The target was a STAS domain-containing protein from Streptomyces, possibly a single domain of it, and the binder was a 124-residue nanobody. All structures and binding effects described here were computed, not measured.

Target sequence: MEATHARTAQEAVVTLDPHRSTQNAPVWIAEAGGRHAVLAFSGTLDSDALQVLEELLMDPRLREPTDWTLEMSGLENIDLASAYALMRAVTRAPKPVSLTVRGARPAVHRVLRQAGLDTVVTYAE

Starting binder: QVQLVESGGGLVQAGGSLRLSCAASRRGYFIGAMAWFRQAPGKEREFVAKINFYDGSTTYGDSVKGRFTISRDNAEYLVYLQMDSLKPEDTAVYYCAADRFNLFGTREEWYSYWGQGTQVTVSS

Structure prediction before any mutation:
């Protein structure tokens, strides 16, 4: 067996390609159990990410939790369409949702305010 | 609308190696994690390996740790399972699985998309 092959396989296993990570998962479910769900965000939520976000918000794992935390410390920017998608998901949920936003930067906070999330959210650091 | 196609299964002698591949046809969907599961006759489906596409971290089932390696192609949603030091106990149908939003789960109910499976048979 070639040492080059073994090194190549180990490299692919051990290190994340930062370009692939940034491109592939701007939003994900970090926790979903009991009454609590955590949605994590990174990078920029733009038009490429909107469909992913809308489909995540319809994920069956979010139907039971009534306490949602949006972890936004890794989120650099969000467009208004994405902020409206969050607002729609919270206001149209079959059960009332208590929404906490953690770590939102000023630029992100401003867009969330424009979408009306200030009326339904608790902000935290 | 994620479709998964496995390849690379077959017959191999104990102590041998085999490499499975799984290609995802995603049509504009992001994939958050891909995993391999296996099912031996008469047993429940067992977690084998997972790769998290966000940070590249990998997780292995205890029975394969140190012998199997999951990896991905940097340019594609294409995942490999390198299986070394194969044992007769590794005989099973191997399934590729994927989920868009759960990056951490190792149980089968956390994966929304599944391939058809590929047979691996390890002869003694």

The site centred on a target strand carrying W28, I29 and A30 and a helical surface carrying V52, E55 and L56. The nanobody engaged it mainly through CDR3, combining hydrophobic packing, a backbone hydrogen bond and salt bridges to target E55 and R61. Numbering is sequential along each chain, not by an antibody scheme, and all substitutions were in the binder.

## Variant 1

F30->S and F101->R replaced two aromatic residues. F30 had rested against target N24, P26 and V52, while F101 had contacted target I29, V52, E55 and L56 and shared a backbone hydrogen bond with I29. The complex was predicted to form less readily, and the parent sequence was kept. No reliable pose emerged. Lost hydrophobic packing was a plausible cause, but neither substitution could be blamed alone.

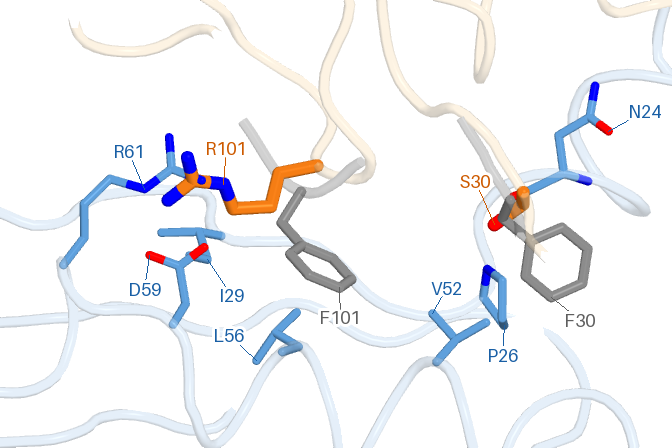
F30->S and F101->R on the parent pose, with old side chains gray, new ones orange and target residues, including P26, I29 and L56, blue. These views use one predicted model apiece and draw its polar contacts as dashes; the discussion ignores those that don't recur across predictions.

## Variant 2

N102->A shortened a CDR3 residue that had only grazed target I29 and R61. It tended to leave predicted binding alone and was not adopted. The asparagine probably contributed little, although the variant's pose was uncertain.

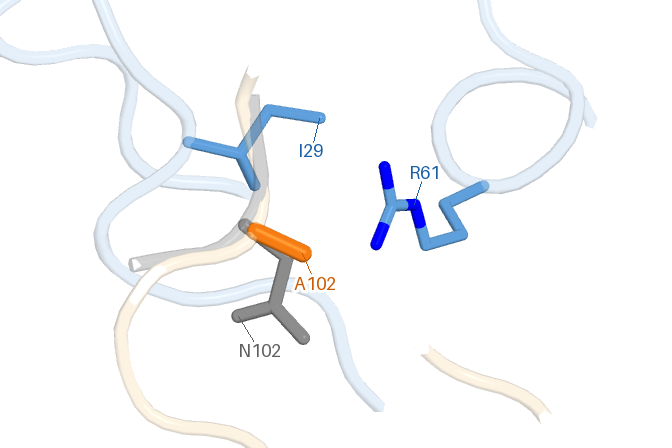
N102->A on the parent pose, beside target I29 and R61.

## Variant 3

F53->S removed a CDR2 ring that had brushed target L16, R20 and N24, and F101->L removed the ring lying between the target's strand and helix. The variant was predicted to be a poorer binder than the parent sequence and was dropped. It could not be placed reliably. Leucine may have filled the space less well, but the two effects were not separated.

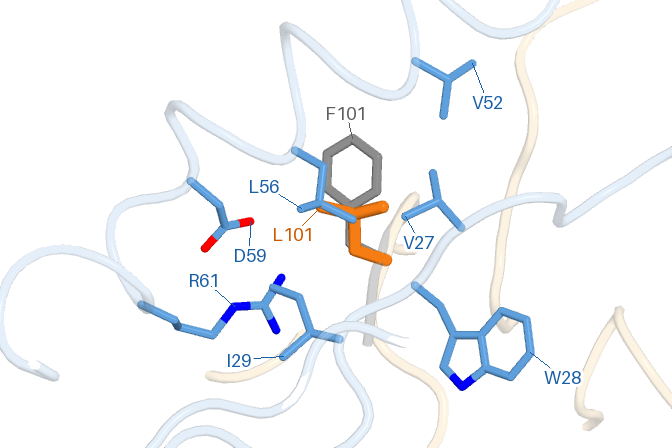
F101->L on the parent pose, near target I29, V52 and L56.

## Variant 4

Y29->T changed a CDR1 residue with no persistent target contact. The calculation suggested better binding, and the variant became the parent sequence. T29 made no lasting contact either, but the pose shifted: binder W110 gained packing against target A32 and a backbone hydrogen bond to target R61. Binder F30, F101 and F104 lost packing against target P26, V52 and A30, respectively. The benefit was presumably indirect, perhaps through a change in loop shape.

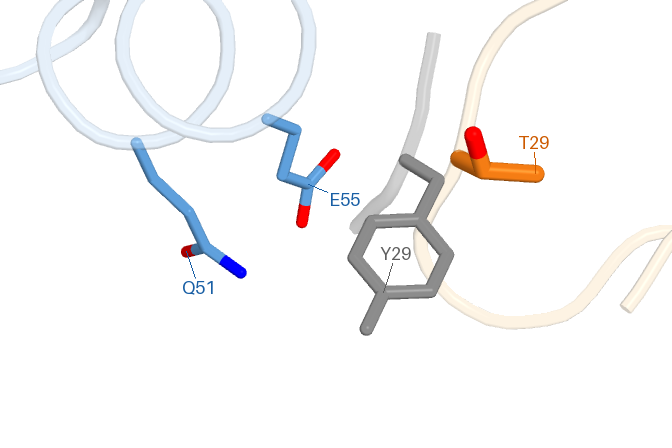
Y29->T, with target Q51 and E55.

## Variant 5

G105->H added a side chain at a CDR3 position that had lacked stable contact. The binder was predicted to bind far more strongly, and the substitution was carried forward. In a shifted pose, H105 hydrogen-bonded to the backbone of target A30, and binder W110 gained packing against target I29. Exposed strand backbone offers polar partners, and the imidazole probably suited one of them.

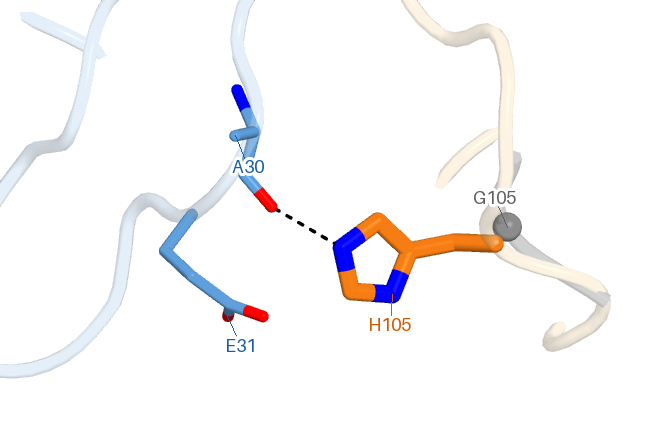
G105->H near target A30 and E31, with the parent overlaid on the new pose.

## Variant 6

W110->L replaced a CDR3 residue that had lain against target I29, E31, A32 and R61, with a backbone hydrogen bond to R61. Predicted binding was greatly weakened relative to the parent sequence, which was retained. No dependable pose was found. Leucine was probably too small to span the surface covered by the indole.

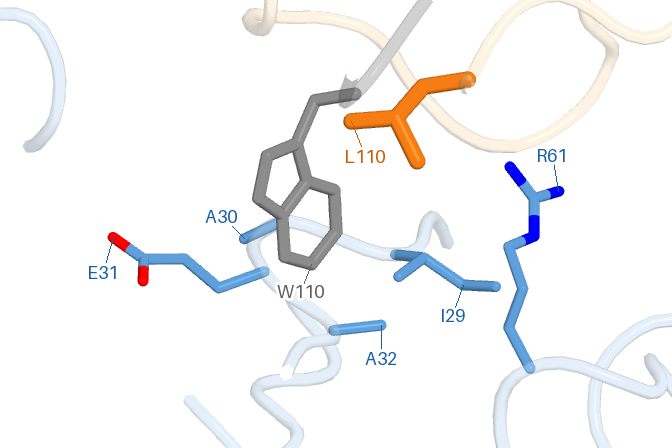
W110->L, with target I29, E31, A32 and R61.

## Variant 7

F101->Y added a hydroxyl to the ring contacting target I29, E55 and L56. The complex was predicted to form far less readily, so phenylalanine stayed. In a shifted pose, Y101 kept the backbone hydrogen bond and the packing against target I29 and L56, but not E55. The hydroxyl may have been costly to fit or bury in this largely nonpolar space.

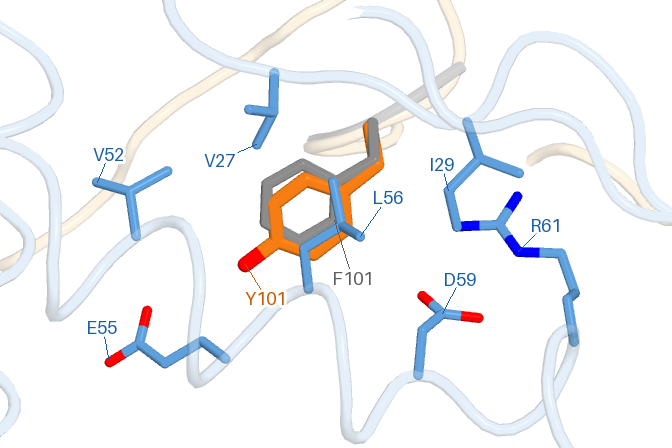
F101->Y near target I29, E55 and L56, with the parent overlaid on the new pose.

## Variant 8

H105->S replaced the histidine bonded to the backbone of target A30. It tended to worsen predicted binding and was discarded. S105 had no stable contact, probably being too short to make that bond. As the pose shifted, binder L103 formed a backbone hydrogen bond with target I29, binder F104 moved from target W28 to I29 and A30, and binder W110 lost target E31.

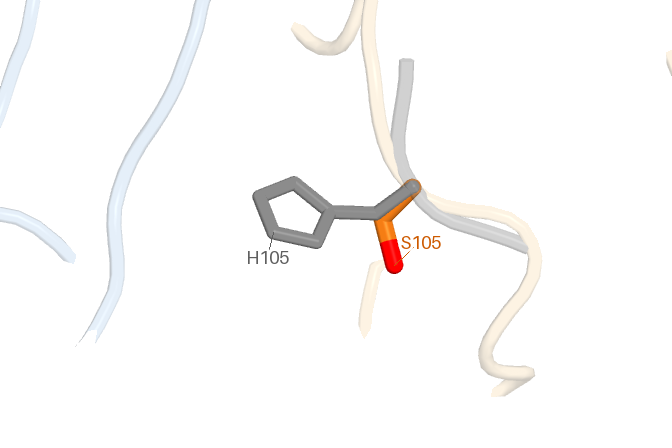
H105->S, with the parent overlaid on the new pose and no target residue close enough to draw.

## Variant 9

G56->L enlarged a CDR2 residue without lasting target contact. The variant was predicted to bind about as well as the parent sequence and was not kept. The pose moved, but leucine found no steady partner, which probably explained the indifference.

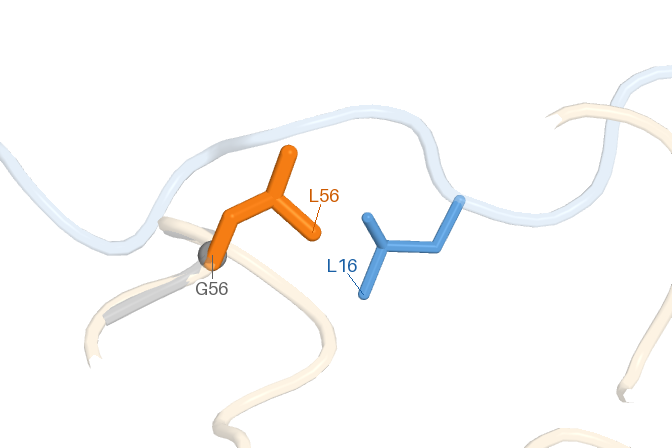
G56->L and target L16, with the parent overlaid on the new pose.

## Variant 10

F101->I exchanged the ring against target I29, E55 and L56 for a branched aliphatic group. Modelling suggested far poorer binding, and the parent sequence stood. The pose was unresolved. Hydrophobicity alone seemed insufficient, and branching near the main chain may have disturbed the hydrogen bond to target I29.

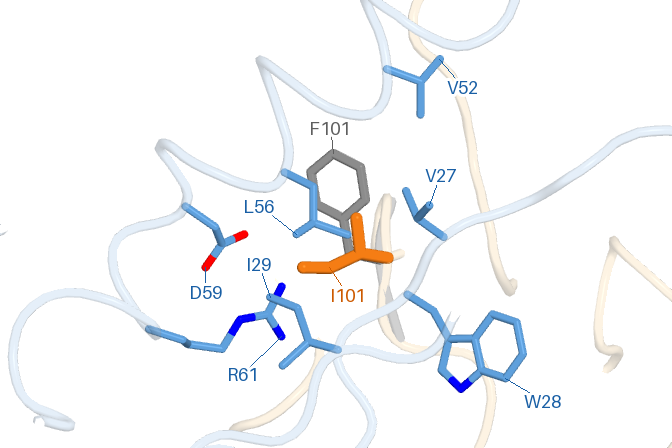
F101->I on the parent pose, near target I29, V52 and L56.

## Variant 11

D55->F replaced a CDR2 aspartate that had no consistent target contact. The binder was expected to bind about as strongly, and the substitution was left out. F55 lay against target A12 and W28 in a shifted pose, but this added packing apparently brought no net benefit.

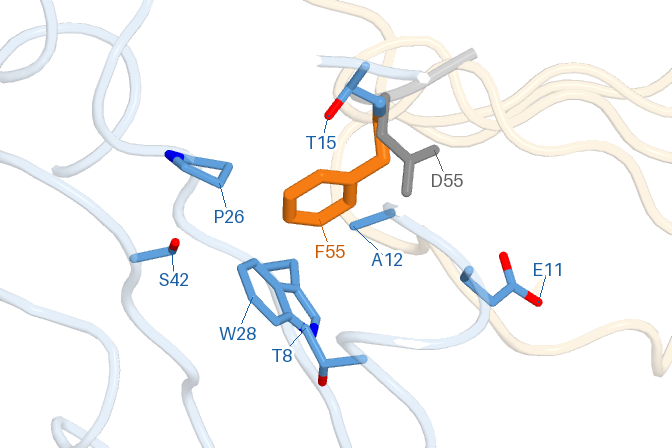
D55->F near target A12 and W28, with the parent overlaid on the new pose.

## Variant 12

F104->Y and Y111->F altered CDR3, where F104 had contacted target W28 and Y111 had lacked a steady partner. Predicted binding improved, and both entered the parent sequence. The pose shifted, with Y104 against target R7 as well as W28, while F111 remained unengaged. Tyrosine suits a mixed aromatic and charged surface and may have supplied the gain, but neither substitution was tested alone.

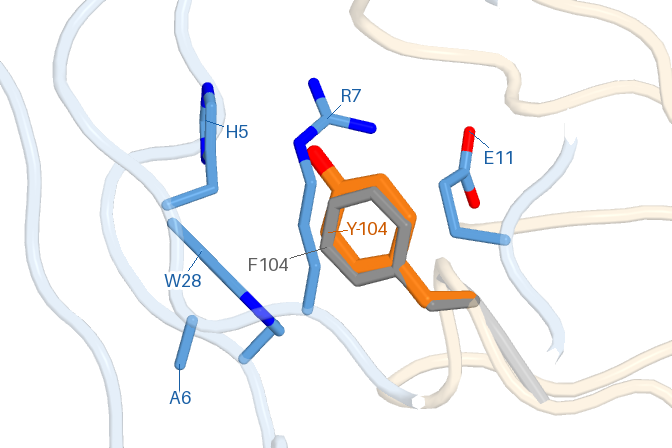
F104->Y near target R7 and W28, with the parent overlaid on the new pose.

## Variant 13

D55->E lengthened a residue in marginal contact with target R7, and R100->Y removed a salt bridge to target E55. The complex was predicted to form about as readily, and neither was adopted. Neither new residue held a contact, but binder F101 regained target V52 in a shifted pose. The bridge may have been worth little, or its loss may have been offset.

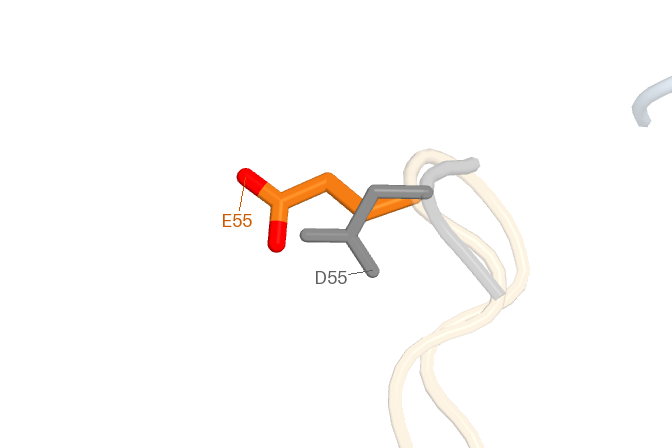
D55->E, with the parent overlaid on the new pose and no target residue close enough to draw.

## Variant 14

D99->W replaced the CDR3 aspartate that had formed a salt bridge with target R61. It worsened predicted binding greatly and was rejected. No trustworthy pose was obtained. The lost charge pair, the added bulk or both could have been responsible.

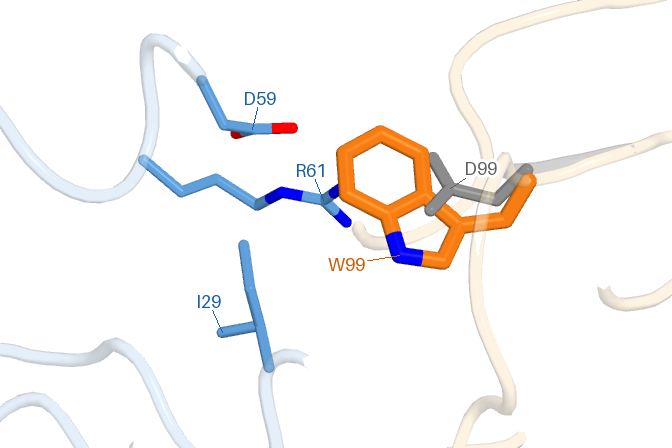
D99->W on the parent pose, with target I29, D59 and R61.

## Variant 15

T106->V and R107->S changed two CDR3 residues without persistent target contacts. Binding was predicted to be essentially unchanged, and the parent sequence was kept. Although the pose moved, neither new residue engaged the target, suggesting that both lay outside the working interface.

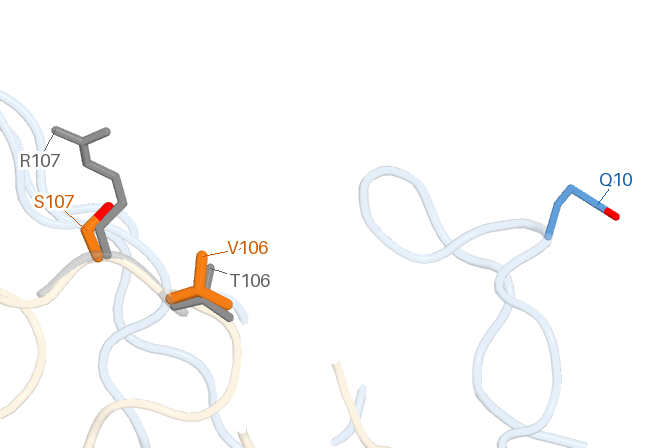
T106->V and R107->S, with target Q10.

## Final design and target preferences

The best design was variant 12, carrying Y29->T, F104->Y, G105->H and Y111->F. It was predicted to bind far better than the starting binder, with a confidently modelled interface.

Final binder: QVQLVESGGGLVQAGGSLRLSCAASRRGTFIGAMAWFRQAPGKEREFVAKINFYDGSTTYGDSVKGRFTISRDNAEYLVYLQMDSLKPEDTAVYYCAADRFNLYHTREEWFSYWGQGTQVTVSS

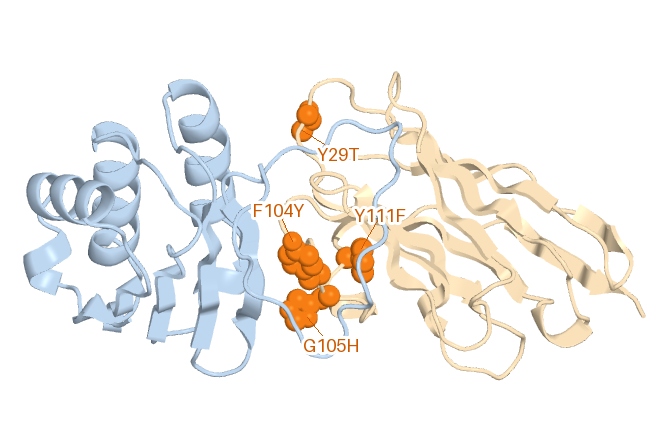
The final complex, with the target pale blue, the binder pale orange and side chains differing from the start as orange spheres.

The predictions favored a CDR3 that combined aromatic packing with hydrogen bonds to the target's strand. Binder position 101 preferred phenylalanine against target I29, E55, L56 and D59, and position 110 preferred a broad tryptophan across target I29, E31, A32 and R61. Histidine at 105 reached the backbone of target A30, while aspartate at 99 paired with target R61. Binder L103 and Y104 covered target W28, and threonine at binder position 29 appeared to help indirectly.

The predictions disfavored tyrosine or isoleucine at 101, leucine at 110, a short side chain or none at 105, and tryptophan at 99. Arginine and leucine at 101 also fared worse, though only in paired substitutions. The changes tried at binder positions 55, 56, 100, 102, 106 and 107 made little predicted difference, even when they added packing or removed a salt bridge.